# Designing a nanobody against a DUF2384 protein: questions and answers on each substitution

What is the target? It is a DUF2384 domain-containing protein from Massilia forsythiae, and the sequence here may be only one domain of it.

Target sequence: MKAFAADLGIPQDRFFRMFGIAQATVTRKALKQQAMSVDESAKIVGMAKLVGQVETMLEQSGDPELMRDFDAPKWLARWIEEPSPALGDKRPAEYMDTIEGQEMVSRLLSMMQTGAYA

What does its binding site look like? Mostly helical, with greasy and charged patches side by side. The target's V54, M57, L58, L66, F70 and W75 offer hydrophobic surface. Around them sit acids (D63, E65, D71, E82) and bases (R68, K74, R78), with M112 and Q113 at one edge.

What is the binder? It is a nanobody, a single antibody domain that binds mainly through three loops, CDR1 to CDR3. Residues are numbered sequentially along each chain.

Starting binder sequence: QVQLVESGGGLVQAGGSLRLSCAASGYSMFVDDIGWYRQAPGKERELVAGIELLTGKTYYADSVKGRFTISRDNAKNTVYLQMNSLKPEDTAVYYCAAKVEGADNFSYWGQGTQVTVSS

In silico complex, binder last:
Amino acid sequence: MKAFAADLGIPQDRFFRMFGIAQATVTRKALKQQAMSVDESAKIVGMAKLVGQVETMLEQSGDPELMRDFDAPKWLARWIEEPSPALGDKRPAEYMDTIEGQEMVSRLLSMMQTGAYA
Amino acid sequence: QVQLVESGGGLVQAGGSLRLSCAASGYSMFVDDIGWYRQAPGKERELVAGIELLTGKTYYADSVKGRFTISRDNAKNTVYLQMNSLKPEDTAVYYCAAKVEGADNFSYWGQGTQVTVSS
């Protein structure tokens, strides 16, 4: 979990807040060698699913340069923090604390795949 | 495949203005930067201006600062280069270029549009 936040270039406390998980809870569980709850893990897995979704879109592009040069985790980390007109200028990151919000962000990402019918 | 189409070039008198457009398509949501390059006869292609699409951050060559403005529309499909106070030395073929996240160099290029500034 911590290594994945680093791969995205997101401060650990910001990453867990995105999912509605307090940094103190994460620190306490780490000190006690406790696993994240099923619910907490499922929310964090949502980000990994979004990275996989971007990677699939790149494969579908059929563009060797996109597939070779593109940094999908870094792109997603930047995209999720930028206000989106489709969300009334809210950031996709604001929706990641619920499964329903993650599904909406996933659908937004899919809809952005326009004009590029690979 | 990211595709870029330039328009807006033409002939203009010194001191005049032109607005170039670059329309991006084909997975263009993955483009990190769009830039304008120009190439005059006998010279190497040079960066004129660029914009980071996600943040709106812009940058310019020293030779055009204060005269040229790069901007984007809200849909992020089109980038503009407003060229004011044009000089004969601005005469060149202007190319729109794109760089994707993770790349060090601009890898996608338009066909170019001619800008000619007469004295």

How does the starting design sit on the target? In the model, CDR1 places F30 among the target's V54, M57, L58, F70 and W75, while Y27 lies near S61 and Q113. In CDR2, L54 touches R78, W79 and E82. In CDR3, V100 meets L66 and F70, E101 pairs with K74 and R78, and Y108 hydrogen-bonds to D63.

How far can these answers be trusted? The structures and the effects on binding are all computed, plausible estimates rather than measurements, and whether any design really binds is unknown. Each design below is compared with the parent sequence, meaning the best design so far.

## M29I and L54R

I was wondering whether you might tell me if M29I in CDR1, made together with L54R in CDR2, makes this binder a weaker binder of the target?

Result: Yes, a weaker binder is predicted, and the parent sequence stays. In the parent, M29 touches the target's M112 and Q113 and its backbone hydrogen-bonds to W75, while L54 rests against R78, W79 and E82. The model finds no dependable placement for the double variant, so the new contacts can't be read. Nor can the loss be assigned to either substitution.

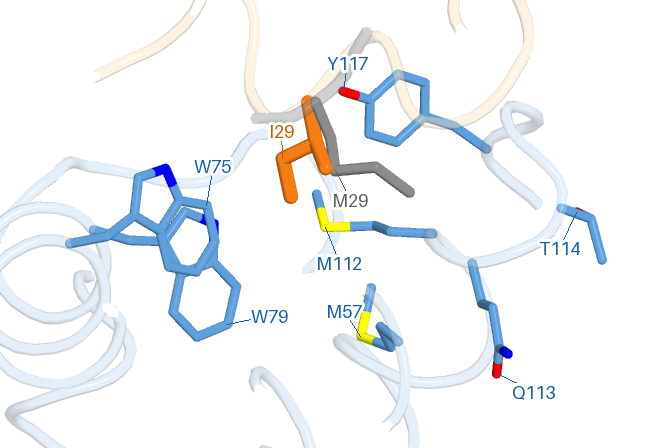
Close-up of M29I, with the old side chain gray, the new one orange, and the target's M57, W75, W79, M112, Q113, T114 and Y117 blue. In every panel, a dashed line is a polar contact in that particular model; some don't hold up in repeat predictions, and the text doesn't count them.

## G26L, L54H, G102R and S107D

Would G26L in CDR1, L54H in CDR2, and G102R and S107D in CDR3 together hurt how this binder sticks to the target?

Result: Yes, the set is predicted to hurt, and it is not carried forward. Of the four original residues, only L54 has substantial contacts, with the target's R78, W79 and E82. G26 is just within reach of A116, G102 of D69 and D71, and S107 of E65. One possible problem is S107D, which brings a negative charge near the acidic E65. Still, the variant has no reliable modelled position, and the four effects cannot be separated.

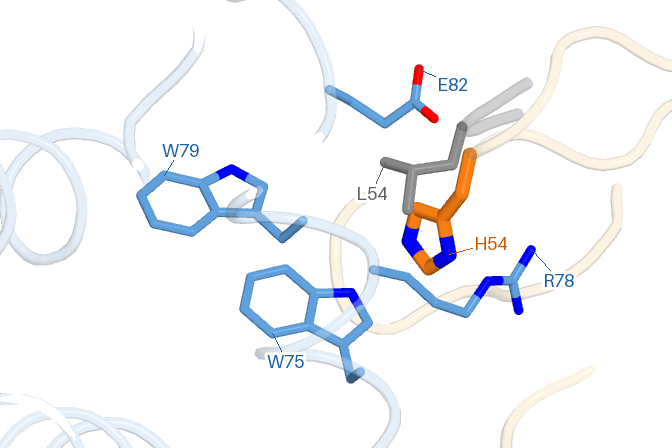
Close-up of L54H, with the variant laid onto the earlier design's pose and the target's W75, R78, W79 and E82 shown.

## A103R

Give me a call on A103R, in CDR3: keep, cut, or indifferent?

Result: Keep; binding is predicted to improve, and A103R joins the parent sequence. The small A103 only grazes the target's D69. R103 forms a salt bridge with E65 and hydrogen-bonds to the backbone of E65, L66 and R68. These gains come despite the nearby positive charge of R68 and the loss of a backbone hydrogen bond between the binder's E101 and the target's D71. A long, positively charged side chain probably suits this spot because it can pair with the acid.

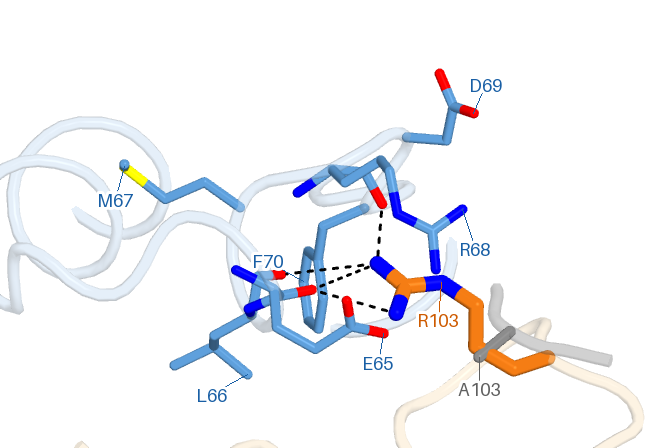
Close-up of A103R beside the target's E65, L66, M67, R68, D69 and F70.

## Y27T

Would you be so kind as to tell me whether the Y27T variant, changed in CDR1, binds the target more tightly or more loosely than the parent sequence does?

Result: Much more loosely, by prediction, so Y27 stays. Its ring lies against the target's S61 and Q113. Threonine is smaller and has no ring, which probably leaves that surface poorly covered. The model gives no trustworthy placement for this variant, so its actual contacts remain unclear.

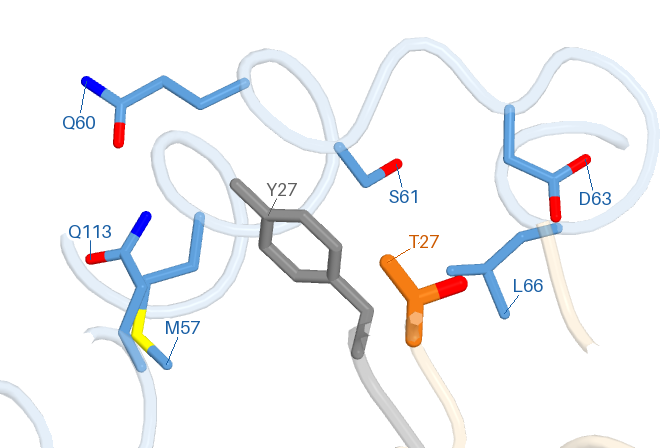
Close-up of Y27T beside the target's M57, Q60, S61, D63, L66 and Q113.

## L54R and E101D

Suppose L54R in CDR2 and E101D in CDR3 were introduced into the binder together. What would happen to its binding?

Result: It would likely improve, and both substitutions are carried forward. L54 touches the target's R78, W79 and E82; R54 keeps R78 and E82 and adds a salt bridge with E82, though it sits near the like charge of R78. At 101, the shorter acid keeps the salt bridge with R78 and the contacts with F70 and W75. Elsewhere, Y27 gains L66, while M29 loses Q113 and D32 loses its salt bridge with R78. The new charge pair with E82 may help, but the design does not show which substitution matters more.

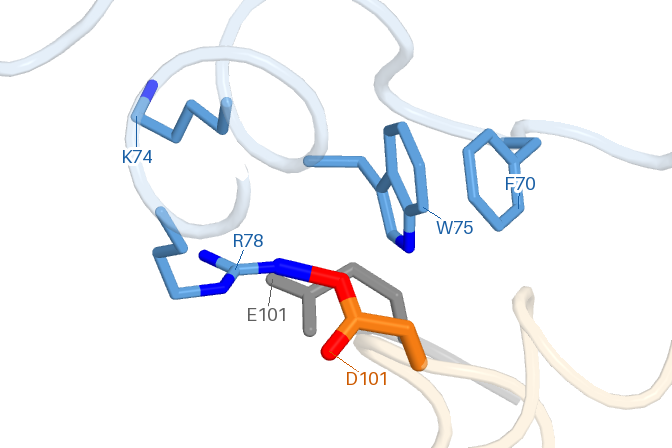
Close-up of E101D beside the target's F70, K74, W75 and R78.

## Y27R

Does the Y27R variant, changed in CDR1, weaken or strengthen the association of the binder with the target?

Result: It weakens it, according to the prediction, and the parent sequence is kept. Y27 touches the target's S61, L66 and Q113 and hydrogen-bonds to Q113. R27 still touches all three and hydrogen-bonds to the backbone of M57 and Q113. The contacts therefore look well preserved and do not explain the drop. Losing the aromatic ring is one possible reason.

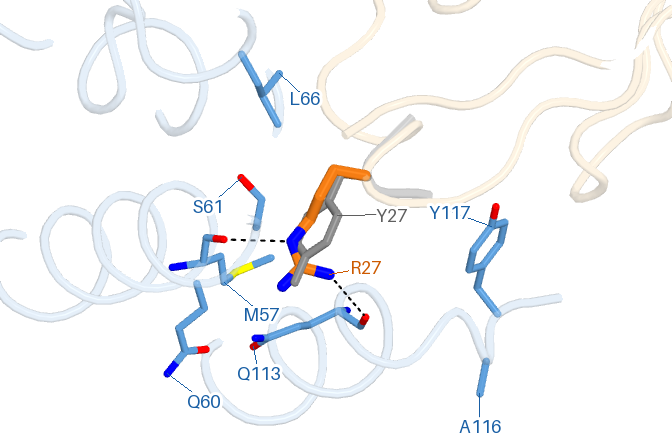
Close-up of Y27R beside the target's M57, Q60, S61, L66, Q113, A116 and Y117.

## E52Y

I was wondering whether you might tell me if E52Y, in CDR2, makes this binder a weaker binder of the target?

Result: Yes, weaker by prediction, so E52 remains. In the starting design E52 pairs with the target's R78, but in the current parent it has no lasting contact, and neither does Y52. The contacts offer no explanation for the loss.

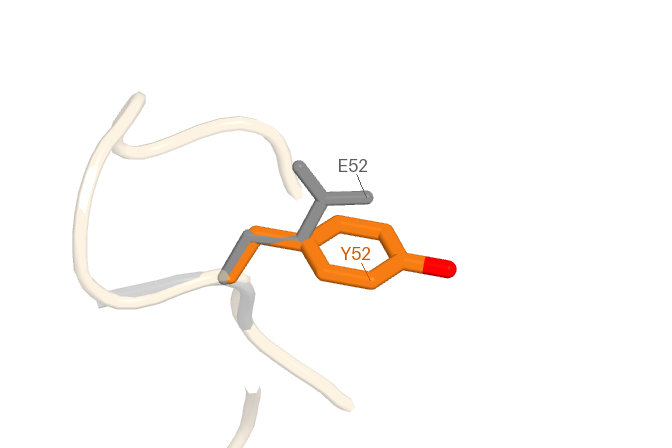
Close-up of E52Y, with the old binder laid onto the new pose and no target residue close enough to be drawn.

## Y108F

Would Y108F, in CDR3, hurt how this binder sticks to the target?

Result: Yes, it's predicted to hurt, and Y108 is retained. Y108 touches the target's D63 and E65, and hydrogen-bonds to D63 and to the backbone of L66. F108 still lies against D63, E65 and L66 but makes neither hydrogen bond. M29 regains contact with Q113, without rescuing the design. Since the two side chains differ only by a hydroxyl, the lost polar contacts are the likely cause.

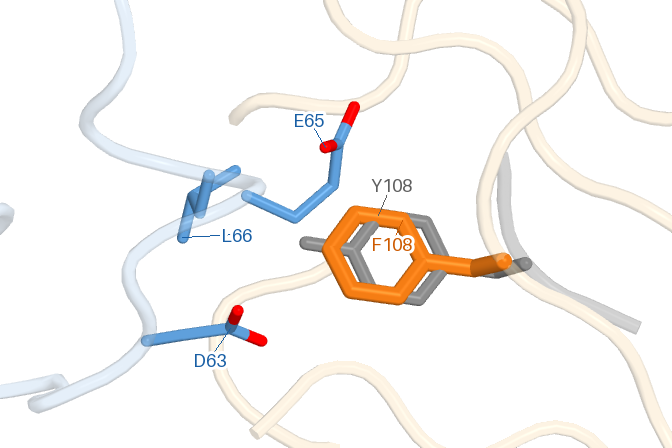
Close-up of Y108F beside the target's D63, E65 and L66.

## F30A

Give me a call on F30A, in CDR1: keep, cut, or indifferent?

Result: Cut; binding is predicted to worsen greatly. F30 fills a greasy pocket lined by the target's V54, M57, L58, L66, F70 and W75. Alanine is far too small to replace that hydrophobic surface, which probably explains the loss. The variant's own placement is too uncertain to describe, and the parent sequence stands.

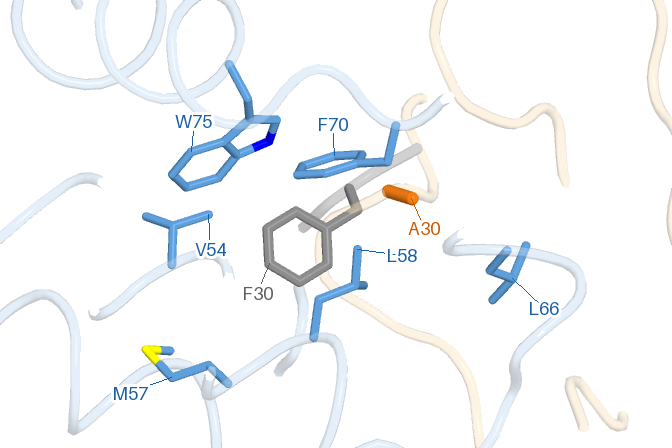
Close-up of F30A beside the target's V54, M57, L58, L66, F70 and W75.

## G26Q, Y27N, F30M and R54L

Would you be so kind as to tell me whether the variant with G26Q, Y27N and F30M in CDR1 and R54L in CDR2 binds the target more tightly or more loosely than the parent sequence does?

Result: Far more loosely, the prediction says, and none of the four is adopted. G26 has no lasting contact to lose. The others do: Y27 with the target's S61, L66 and Q113, F30 with its greasy pocket, and R54 with R78 and E82. Removing both aromatic rings and the charge that pairs with E82 could plausibly be costly, but the shares cannot be divided, and the new contacts are not reliably modelled.

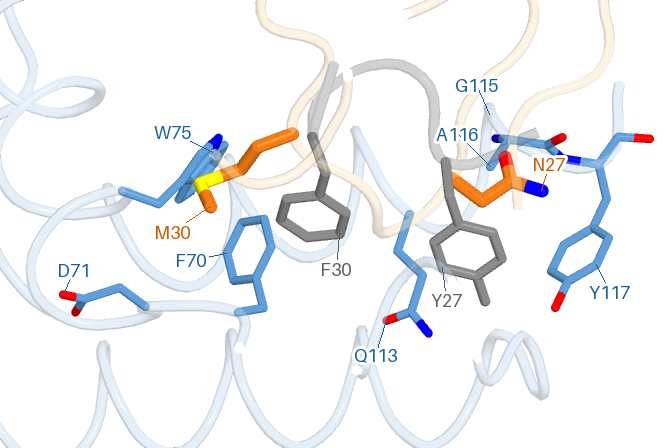
Close-up of F30M and Y27N, with the variant laid onto the earlier design's pose and the target's F70, D71, W75, Q113, G115, A116 and Y117 shown.

## F30Y, V100W, R103L and Y108F

Suppose F30Y in CDR1 and V100W, R103L and Y108F in CDR3 were introduced together. What would happen to binding?

Result: It would probably weaken a great deal, so the parent sequence is unchanged. F30 sits in the greasy pocket, V100 touches the target's L66 and F70, R103 pairs with E65, and Y108 hydrogen-bonds to D63. Leucine cannot form R103's salt bridge, and Y108F is already predicted to hurt alone. How much F30Y and V100W contribute is unknown, as no dependable pose emerges.

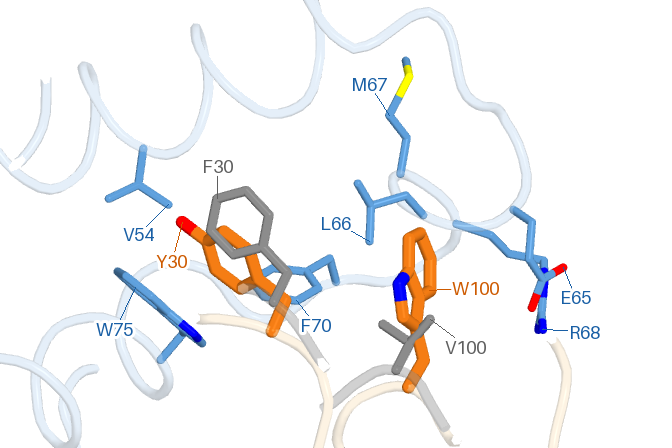
Close-up of F30Y and V100W, with the variant laid onto the earlier design's pose and the target's V54, E65, L66, M67, R68, F70 and W75 shown.

## Y27K

Does the Y27K variant, changed in CDR1, weaken or strengthen the association of the binder with the target?

Result: It weakens it severely, by prediction, and Y27 stays again. K27 still touches the target's S61 and L66 but loses Q113, including the hydrogen bond to it. Lysine offers a flexible charged chain in place of an aromatic ring, which is probably a poor exchange here.

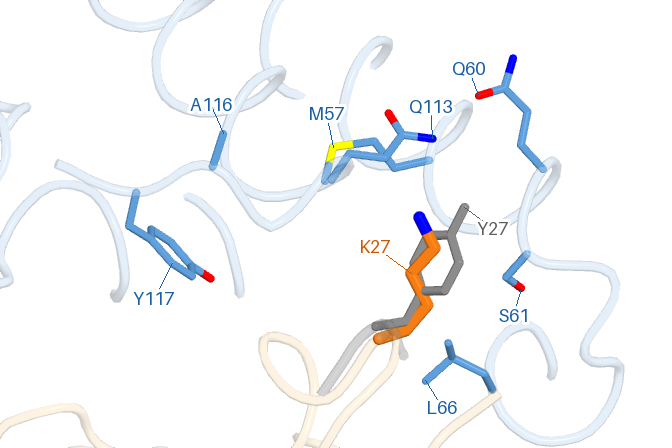
Close-up of Y27K beside the target's M57, Q60, S61, L66, Q113, A116 and Y117.

## D101L

I was wondering whether you might tell me if D101L, in CDR3, makes this binder a weaker binder of the target?

Result: Yes, a much weaker one is predicted, and D101 is kept. D101 touches the target's F70 and W75 and forms a salt bridge with R78. L101 touches W75 and R78 but loses F70 and the charge pair. D32 regains its own salt bridge with R78, yet this does not compensate. The lost charge pairing at 101 may contribute.

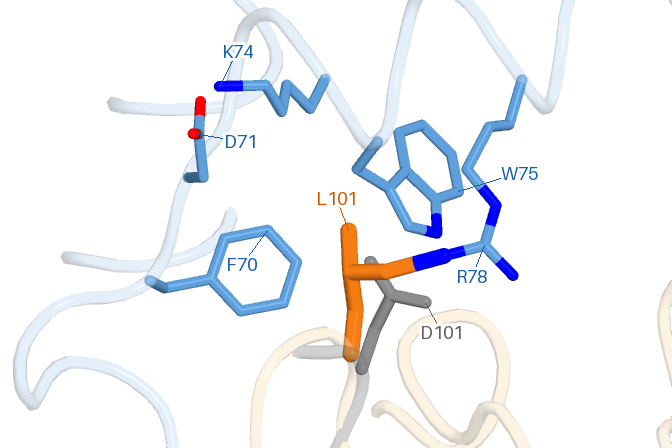
Close-up of D101L beside the target's F70, D71, K74, W75 and R78.

## K57S and R103S

Would K57S in CDR2 and R103S in CDR3 together hurt how this binder sticks to the target?

Result: Yes, it's predicted to hurt badly, and neither is taken up. Position 57 has no lasting contact before or after. R103 loses its salt bridge with the target's E65 and its hydrogen bonds to the backbone of E65, L66 and R68; S103 keeps only a hydrogen bond to E65. Contacts also shift nearby, with R54 losing E82 and V100 trading F70 for E65. The short, uncharged serine is the likelier source of the loss, though the pair is not tested separately.

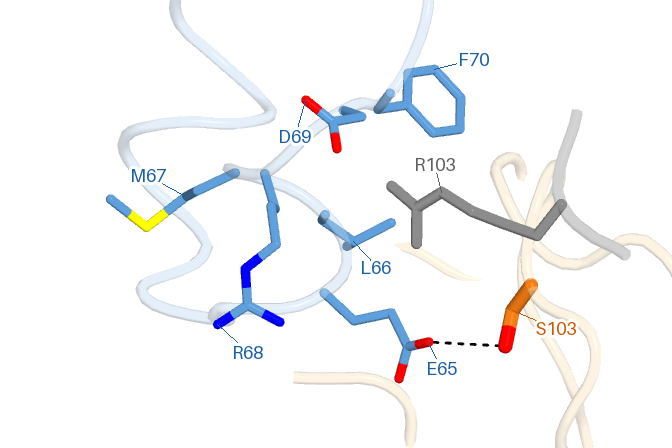
Close-up of R103S beside the target's E65, L66, M67, R68, D69 and F70.

## K57S, T58A, V100I and D101F

Give me a call on K57S and T58A in CDR2 with V100I and D101F in CDR3: keep, cut, or indifferent?

Result: Keep; binding is predicted to improve, and all four enter the parent sequence. Positions 57 and 58 have no lasting contact before or after. I100 holds the same target residues as V100, L66 and F70. F101 gives up the salt bridge with R78 but touches F70, K74, W75 and R78, while D32 pairs with R78 and M29 regains Q113. The broad aromatic ring may suit this surface better than leucine did, but the gain belongs to the group.

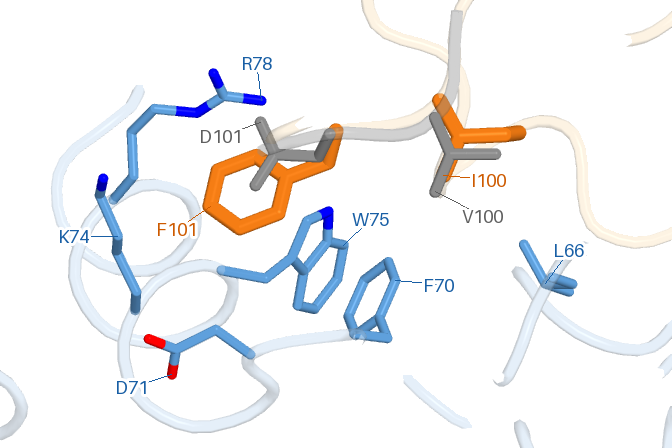
Close-up of D101F and V100I beside the target's L66, F70, D71, K74, W75 and R78.

## S107Y and Y108R

Would you be so kind as to tell me whether the variant with S107Y and Y108R, both in CDR3, binds the target more tightly or more loosely than the parent sequence does?

Result: Far more loosely, by prediction, so S107 and Y108 remain. S107 hydrogen-bonds to the target's E65, while Y107 has no lasting contact. R108 gains salt bridges with D63 and E65 but gives up tyrosine's hydrogen bonds. The whole binder shifts, and Y27 loses S61, L66 and Q113. New charge pairs apparently do not repay that disruption, whichever substitution causes it.

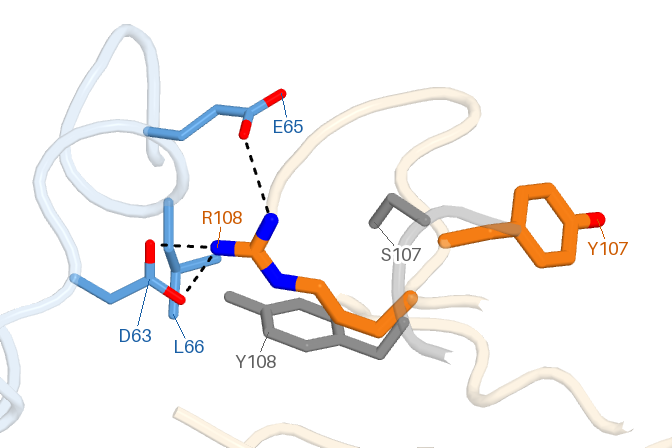
Close-up of Y108R and S107Y beside the target's D63, E65 and L66.

## R54Y

Suppose R54Y were introduced into CDR2. What would happen to binding?

Result: Probably little change at all, so the parent sequence stays as it is. R54 touches the target's R78 and E82 and pairs with E82, despite the like charge of R78. Y54 touches the same two residues without the salt bridge, and Q1 loses D63. Tyrosine's ring may make up for the lost charge pair while avoiding the repulsion.

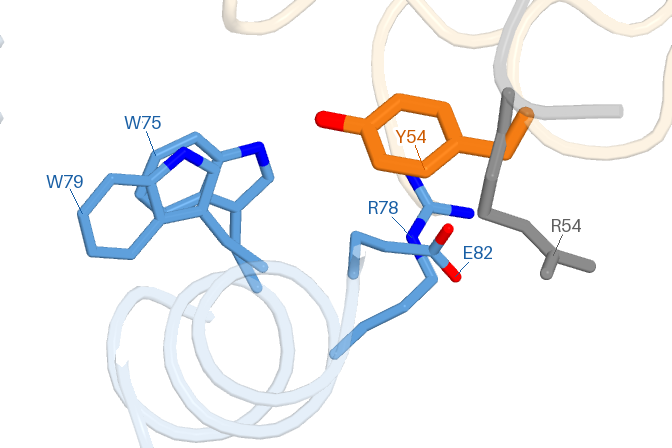
Close-up of R54Y beside the target's W75, R78, W79 and E82.

## The best design

Which design comes out best? It is the parent sequence after the last comparison, carrying L54R, K57S, T58A, V100I, E101F and A103R relative to the start. Its binding is predicted to be far better than the starting design's, with a confidently modelled interface.

Final binder sequence: QVQLVESGGGLVQAGGSLRLSCAASGYSMFVDDIGWYRQAPGKERELVAGIELRTGSAYYADSVKGRFTISRDNAKNTVYLQMNSLKPEDTAVYYCAAKIFGRDNFSYWGQGTQVTVSS

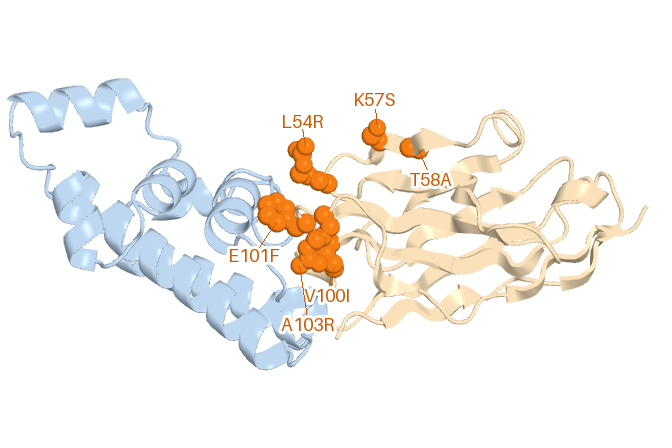
The whole final complex, with the target pale blue, the binder pale orange, and the side chains that differ from the start shown as orange spheres.

## What this target wants from a binder

Which positions carry the interface? The predictions favor aromatic anchors in CDR1. F30 belongs in the greasy pocket formed by the target's V54, L58, L66, F70 and W75, and cutting it to alanine is very costly. Y27 should stay tyrosine: threonine, arginine and lysine each lose on their own, even when arginine keeps most contacts.

What suits CDR3? Position 103 favors arginine, which pairs with the target's E65. Position 108 favors tyrosine, whose hydroxyl appears to matter near D63 and L66. At 101, leucine does poorly, while aspartate and phenylalanine both appear in improved designs, each alongside other substitutions. Isoleucine at 100 fits against L66 and F70, but its separate benefit is untested.

What about CDR2? Position 54 tolerates arginine or tyrosine about equally beside the target's R78 and E82. E52 is best left alone, for reasons the contacts do not reveal.

What should be avoided? The predictions speak against shrinking F30, replacing Y27's ring with a charged chain, and removing Y108's hydroxyl. They also give reason for caution about changing S107 or M29, though those substitutions are only seen in losing combinations. Above all, an added charge helps only where it finds a partner without disturbing the aromatic anchors.